The target was the penicillinase repressor from Planctomycetaceae.

Target sequence: MPPKQYHVTDTELLVLQVLWERSRATTREVCDEIYPEGSTSQYYTVQKLLERLESRNCVERDRSQRVHIFSATIDRETLIQERLRGLSDSLCGGSVIPMLTGLIQMRRWTTAEQKQLNQLLEEVSGKKSKRN

Starting nanobody, numbered sequentially along the chain: QVQLQQSGGGLVQAGGSLRLSCAASGRTSRIPTSGWFRQAPGKEREFVGGIRIRFGTTTYADSVRGRFTISRDDAKATVYLQMNSLKPEDTAVYYCATRVRDYEGGHYEPTRIWGQGTQVTVSS

Here is the predicted structure of the unmutated complex.
Amino acid sequence: MPPKQYHVTDTELLVLQVLWERSRATTREVCDEIYPEGSTSQYYTVQKLLERLESRNCVERDRSQRVHIFSATIDRETLIQERLRGLSDSLCGGSVIPMLTGLIQMRRWTTAEQKQLNQLLEEVSGKKSKRN
Amino acid sequence: QVQLQQSGGGLVQAGGSLRLSCAASGRTSRIPTSGWFRQAPGKEREFVGGIRIRFGTTTYADSVRGRFTISRDDAKATVYLQMNSLKPEDTAVYYCATRVRDYEGGHYEPTRIWGQGTQVTVSS
Repeated sequence: MPPKQYHVTDTELLVLQVLWERSRATTREVCDEIYPEGSTSQYYTVQKLLERLESRNCVERDRSQRVHIFSATIDRETLIQERLRGLSDSLCGGSVIPMLTGLIQMRRWTTAEQKQLNQLLEEVSGKKSKRN
Repeated sequence: QVQLQQSGGGLVQAGGSLRLSCAASGRTSRIPTSGWFRQAPGKEREFVGGIRIRFGTTTYADSVRGRFTISRDDAKATVYLQMNSLKPEDTAVYYCATRVRDYEGGHYEPTRIWGQGTQVTVSS
């Protein structure tokens, strides 16, 4: 069974982030959010990025109006999971433990964040005693 | 609702340095990009460089690449333009600009807000 892979470049990710924030956007709107200059060449770059994302089923285009409107079909959580799976496979031999260890050690955690993490770990394990 | 207040500028000899500041006030929470533009006498306004606020990535016009650096202080809602190795052809009025995003009602408003302008003069 071939693996499903949504490899999104860093520039394509900028486009998706605009679409996740705006829900729907034209090419000009995406360009203005990404490029401070907003030049004609940058506009065509965004147009090509949107068309590539559309061909990979990461965005969809509403053609009902003269100016086409794009929206993301892939959600942020799905993309995160696909990128984490790719990192796990390439750097960690399919294990997520080294990656989780790195994430946990990257920053200080508030008490509220620690509780959320512990609850998540209990949900993922499937084996837990009921606590409050 | 967003206002931009510029500071810095002035007269400097060729080879010198200046730092311009652009402080945003008002409703600044969703500014996606900020940019610097300049206009020399008798010329059209041209892009100098810009920054994507959320990601911190910068871009520069070829004429200033390697000499100018854009940075920011998020706590002060301020963007800086550090100009090094200044040349007489850098003489211009410098403007900062930003786009404002209206999240109320979801309406996109591609309005660019400009600072008041700061004269930079580089003598030979």

All structures and effects described here came from computation, and none was measured in an experiment.

The first mutant changed I to V at position 51, in the nanobody's CDR2. The starting design could not be placed reliably on the target, so I51 had no known partners. Predicted binding was essentially unchanged, and the parent sequence was kept. The placement remained uncertain with valine, which is one methylene group smaller.

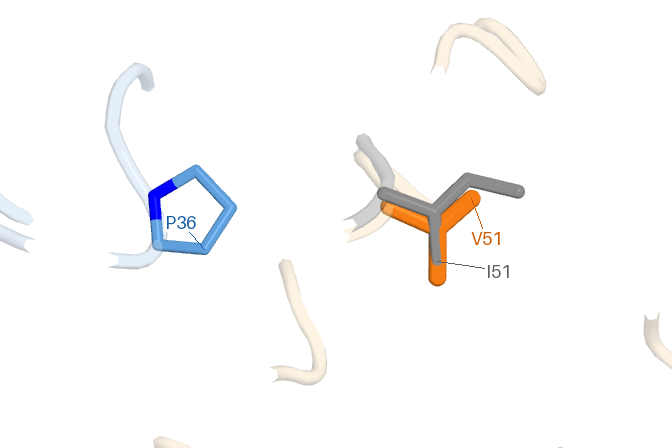
I to V at position 51, with the old side chain in gray, the new one in orange and target P36 in blue. Here and below, any dashes link polar atoms that lie close in one sampled model; the text follows the consensus of the predictions, so the two can differ.

Next door in CDR2, R to W at position 52 replaced a long, charged side chain, its contacts also unknown, with a bulky aromatic one. This was predicted to impair binding and was discarded. No dependable binding mode emerged to show why.

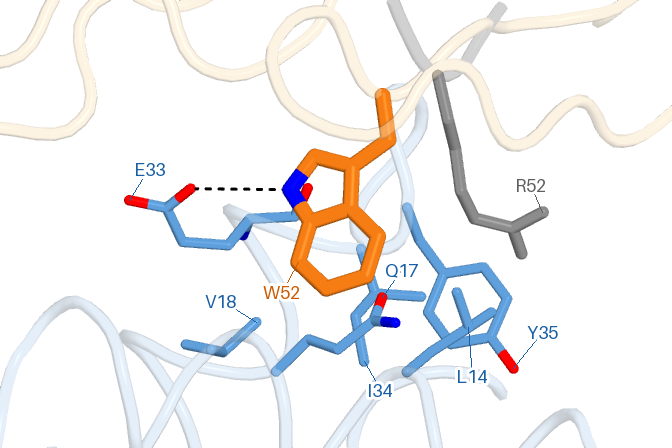
R to W at position 52, with target L14, Q17, V18, E33, I34 and Y35.

In CDR3, R to G at position 112 removed a side chain whose partners were likewise undefined. Predicted binding was impaired, so the arginine stayed. Glycine gives up a charge and loosens the backbone, but without a settled complex neither effect could be blamed.

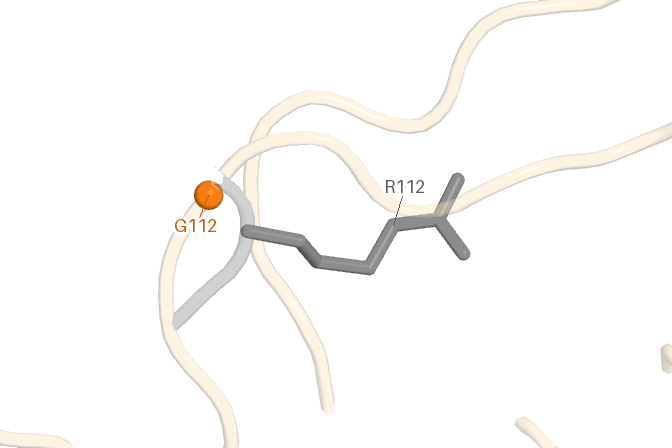
R to G at position 112, with the parent overlaid on the mutant's pose and no target residue near enough to draw.

Another mutant put an aromatic ring with a hydroxyl in place of the nanobody's still unplaced R52, through R to Y at position 52. Like tryptophan, tyrosine was predicted to impair binding and was dropped. The orientation on the target remained unresolved.

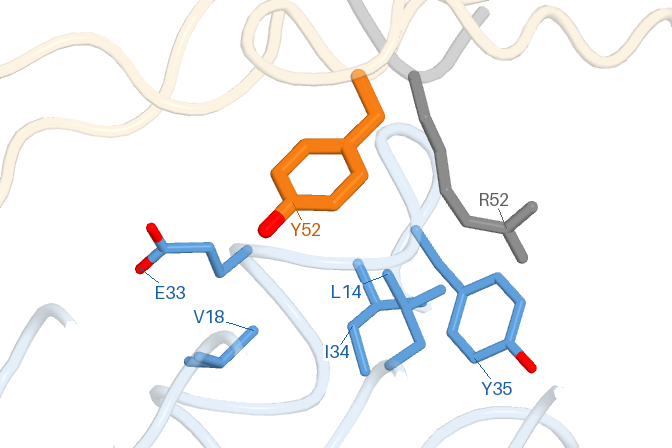
R to Y at position 52, with target L14, V18, E33, I34 and Y35.

G to S at position 50 added a small polar side chain at a CDR2 site with no assignable contacts. The substitution was predicted to impair binding, and glycine was retained. Again the model was too uncertain to supply a reason.

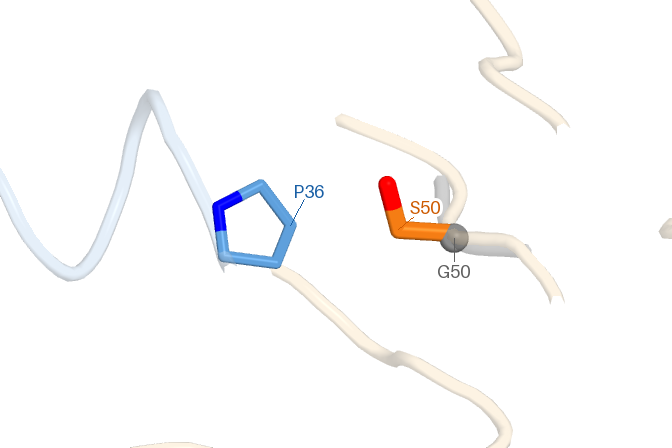
G to S at position 50, with target P36 and the parent overlaid on the mutant's pose.

R to N at position 52 exchanged the CDR2 arginine, with its undetermined contacts, for a short, neutral amide. It was predicted to improve binding, and this mutant became the parent sequence. The nanobody now took up a defined position, with N52 hydrogen bonding to the backbone of target E33 and resting against target I34. Given the results with arginine, tryptophan and tyrosine, a compact polar side chain probably let the loop approach the target backbone more closely than a large one could.

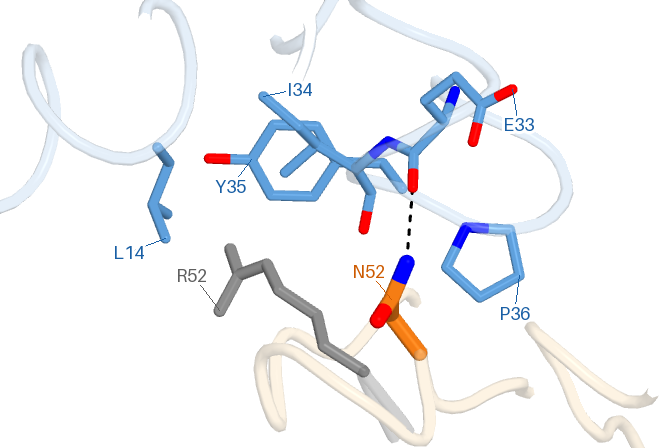
R to N at position 52, with target L14, E33, I34, Y35 and P36.

A double mutant combined R to Y at position 54, in CDR2, with R to L at position 101, in CDR3. In the parent, R54 formed a salt bridge with target E21, while R101 formed one with target E33 and lay near the like charge of target R22. Together the substitutions were predicted to impair binding, and neither was kept. The complex lost its defined arrangement, plausibly because neutral side chains could not replace the charge pairing with the glutamates. The share of each substitution was unknown.

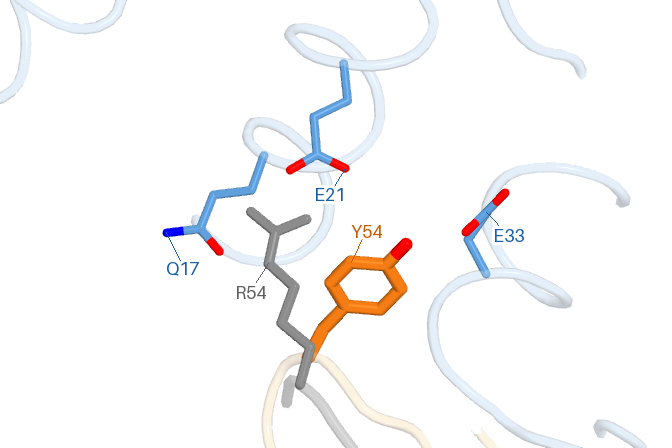
R to Y at position 54, overlaid on the parent's pose, with target Q17, E21 and E33.

R to P at position 54 altered only the nanobody's salt-bridge partner for target E21. Binding was predicted to be severely impaired, and the parent sequence stood. The mutant had no reliable placement. Proline removes the charge, lacks a backbone NH and restricts the shape of a loop, any of which might have contributed.

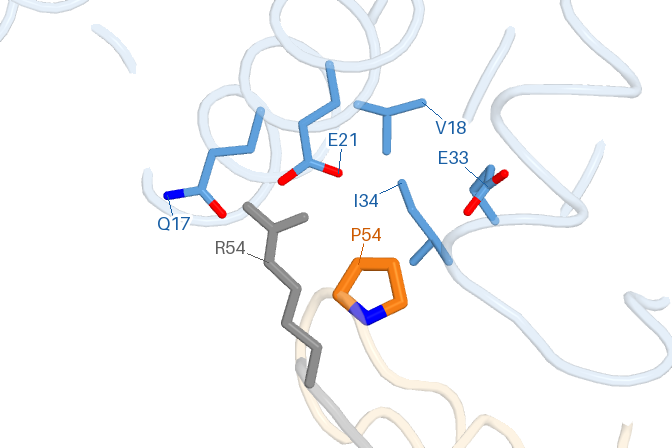
R to P at position 54, overlaid on the parent's pose, with target Q17, V18, E21, E33 and I34.

T to L at position 57, in CDR2, came together with P to L at position 110, in CDR3. The nanobody's T57 had hydrogen bonded to the backbone of target I34 and touched both I34 and Y35, whereas its P110 had no consistent partner. The pair was predicted to improve binding and entered the parent sequence. L57 lay against target Y35, and L110 against target D32 and E33.

The nanobody also shifted. Its F47 gained contact with target P36, its R99 settled against target D32, and its R54 gained a hydrogen bond to target Q17. In exchange, its F55 left target V18 and I34, and its T59 lost a hydrogen bond to the backbone of target P36. Even acidic side chains have methylene groups for a leucine to cover, so added packing may have helped, although the gain could not be assigned to either leucine alone.

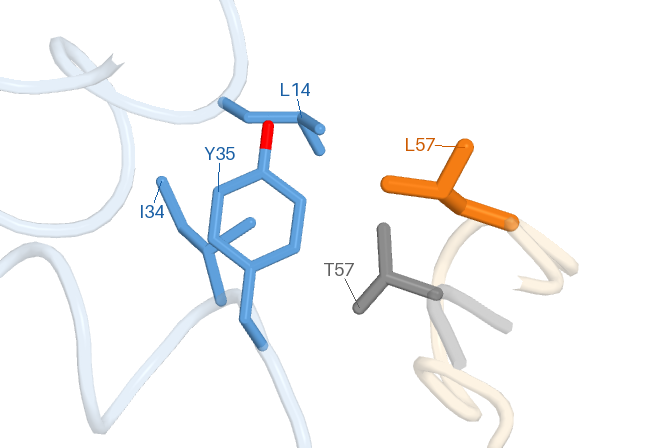
T to L at position 57, with target L14, I34 and Y35.

The next mutant paired N to I at position 52 with R to H at position 99, in CDR3. In this parent, N52 hydrogen bonded to the backbone of target I34. R99 lay against target D32, formed a salt bridge with it, and hydrogen bonded to the target backbone at D32, Y35 and P36. The combination was predicted to impair binding greatly and was rejected. No trustworthy arrangement remained. Isoleucine's side chain cannot hydrogen bond, and histidine is shorter than arginine and mostly neutral, so the loss of either polar anchor, or both, was a likely cause.

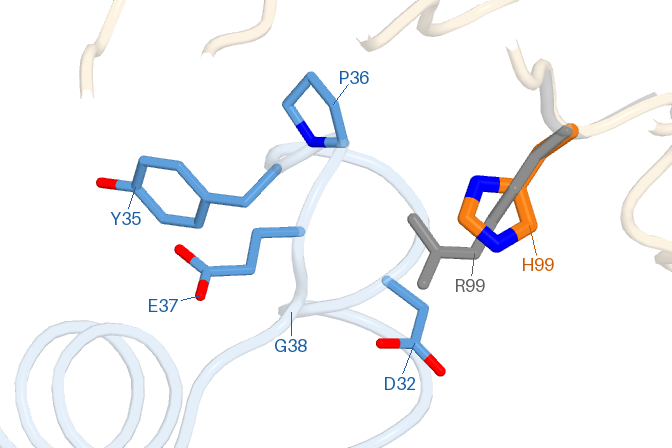
R to H at position 99, overlaid on the parent's pose, with target D32, Y35, P36, E37 and G38.

R to K at position 112 preserved the charge of a residue that now hydrogen bonded to the backbone of target P36. It left predicted binding about the same and was not adopted. K112 made no lasting contact with the target, which suggested that this hydrogen bond was dispensable. The earlier setback with glycine, in a different parent, might instead have reflected charge or loop flexibility.

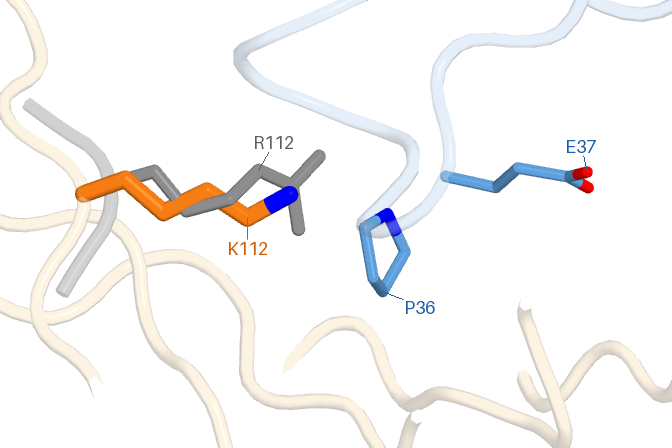
R to K at position 112, with target P36 and E37.

In CDR1, G to K at position 35 placed a long, charged side chain where glycine had made no regular contact with the target. A large impairment of binding was predicted, and glycine stayed. The nanobody could no longer be positioned with confidence. Lost glycine contacts could not explain this, but there may have been no room for lysine, either within the nanobody or against the target.

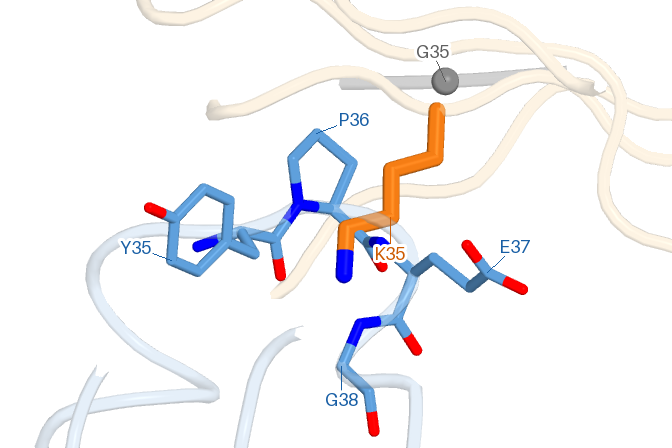
G to K at position 35, overlaid on the parent's pose, with target Y35, P36, E37 and G38.

Y to N at position 108 shortened a CDR3 residue that lay across target E21, R22 and E33. The tyrosine also hydrogen bonded to target E33 and, through its own backbone, to target R22. Predicted binding hardly changed, and the parent sequence was retained. N108 only grazed target R22 and E29. Elsewhere, the nanobody's R101 gained packing against target E33, and its R54 lost the hydrogen bond to target Q17. The new packing may have compensated, but the contacts did not fully explain why losing the ring cost so little.

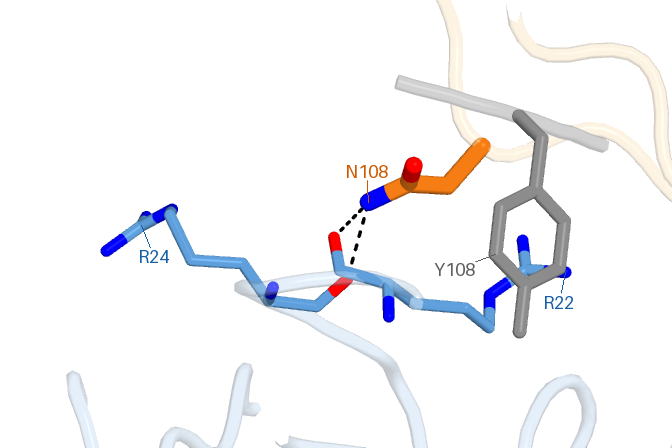
Y to N at position 108, with target R22 and R24 and the parent overlaid on the mutant's pose.

R to K at position 101 swapped one positive side chain for another at a site that formed a salt bridge with target E33. This substitution was predicted to improve binding and was carried forward. K101 kept that bridge and added one to target E21. Its compact ammonium group probably fitted between the glutamates better than arginine's broad guanidinium group had.

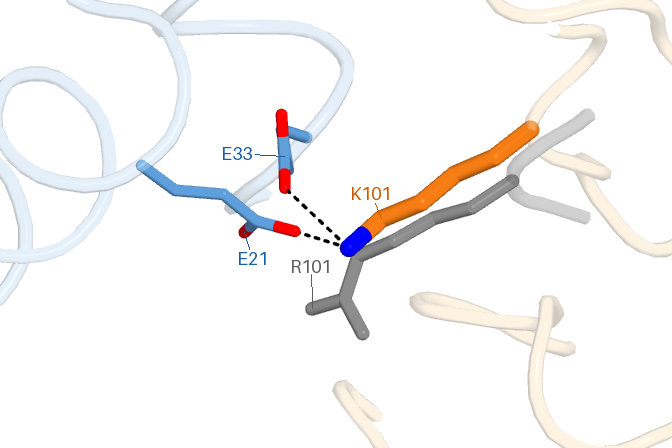
R to K at position 101, with target E21 and E33.

D to V at position 102 removed a negative charge from a CDR3 residue that had no persistent contact with the target. No appreciable change in binding was predicted, so the aspartate remained. Valine did not engage the target either, which probably explained the indifference to such different chemistry.

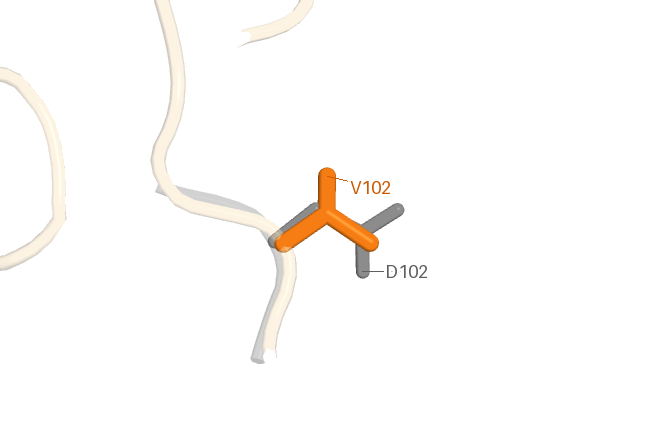
D to V at position 102, with no target residue near enough to draw.

R to K at position 99 was combined with Y to I at position 108. The parent's R99 paired with and lay against target D32, and hydrogen bonded to the target backbone at D32, Y35, P36 and E37. Its Y108 covered target E21, R22 and E33, hydrogen bonding to both glutamates and, through its backbone, to R22. This mutant was predicted to impair binding and was set aside.

K99 kept the salt bridge and the backbone bonds except that to target E37, and its packing moved to target P36. I108 still touched target E21 and R22 and kept its backbone bond, but made no hydrogen bonds to the glutamates. Elsewhere in the nanobody, F47 lost contact with target P36, N52 its bond to the backbone of target E33, and R54 its bridge to target E21. Meanwhile, K101 gained packing against target E33, and Y103 a hydrogen bond to target E21. A poorer polar network was a plausible cause, though this mutant could not separate the substitutions.

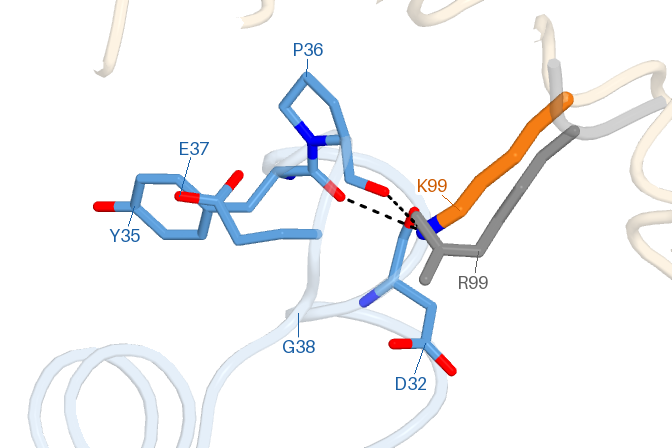
R to K at position 99, with target D32, Y35, P36, E37 and G38.

Y to I at position 108 was then made alone, replacing the same tyrosine that spanned target E21, R22 and E33. It too was predicted to impair binding, and tyrosine was kept. I108 retained only its packing and backbone hydrogen bond with target R22. Isoleucine was therefore unfavorable by itself, leaving the effect of lysine at position 99 unresolved. Loss of the ring was not a sufficient explanation, because asparagine had been tolerated. This charged patch may have suited a polar residue better than a branched hydrophobic one, or tyrosine may have mattered more once the nanobody carried K101.

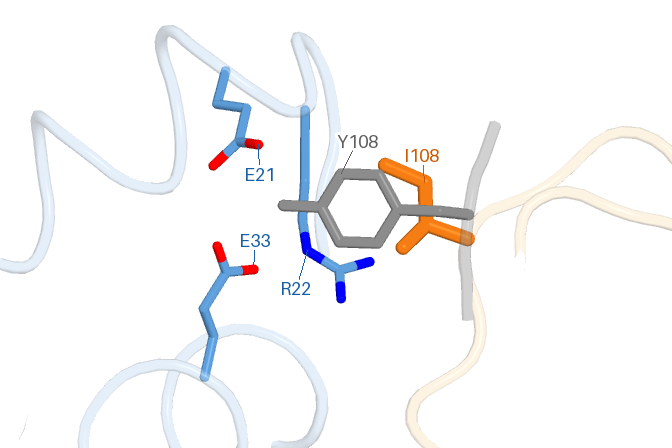
Y to I at position 108, with target E21, R22 and E33.

The best design overall carried R to N at position 52, T to L at position 57, R to K at position 101 and P to L at position 110. It was predicted to bind far better than the starting nanobody, with moderate confidence in the modelled interface.

Final sequence: QVQLQQSGGGLVQAGGSLRLSCAASGRTSRIPTSGWFRQAPGKEREFVGGINIRFGLTTYADSVRGRFTISRDDAKATVYLQMNSLKPEDTAVYYCATRVKDYEGGHYELTRIWGQGTQVTVSS

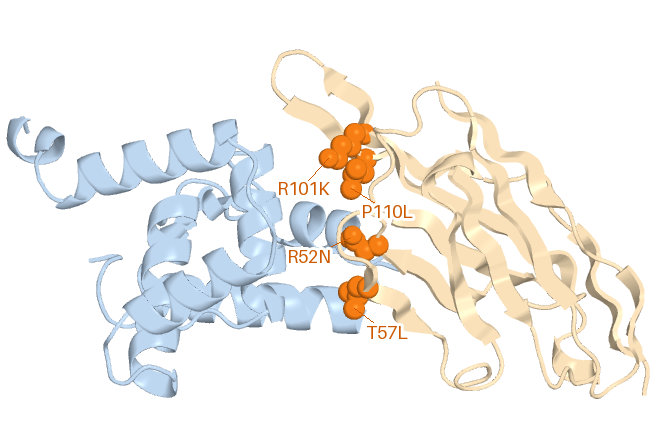
The whole final complex, with the target in pale blue, the nanobody in pale orange and the side chains that differ from the start as orange spheres.

The predictions favored a binder that met the target's acidic helical surface with well-placed positive charges: arginine at position 54 for target E21, lysine at 101 for target E21 and E33, and arginine at 99 for target D32 and the backbone of the adjoining loop. They also favored a small hydrogen-bonding residue, asparagine, at position 52, against the backbone of target E33 and I34. Leucines at positions 57 and 110, tested only together, supplied packing around these polar contacts, as did the nanobody's F47 and F55. Position 108 accepted tyrosine or, in an earlier parent, asparagine, while valine at 102 and lysine at 112 made little difference.

The predictions argued against large aromatics at position 52, proline at 54, lysine at 35 and isoleucine at 108, and, in the starting design, against serine at 50 and glycine at 112. They also disfavored giving up the charges at 54 and 101 together, or the polar anchors at 52 and 99 together.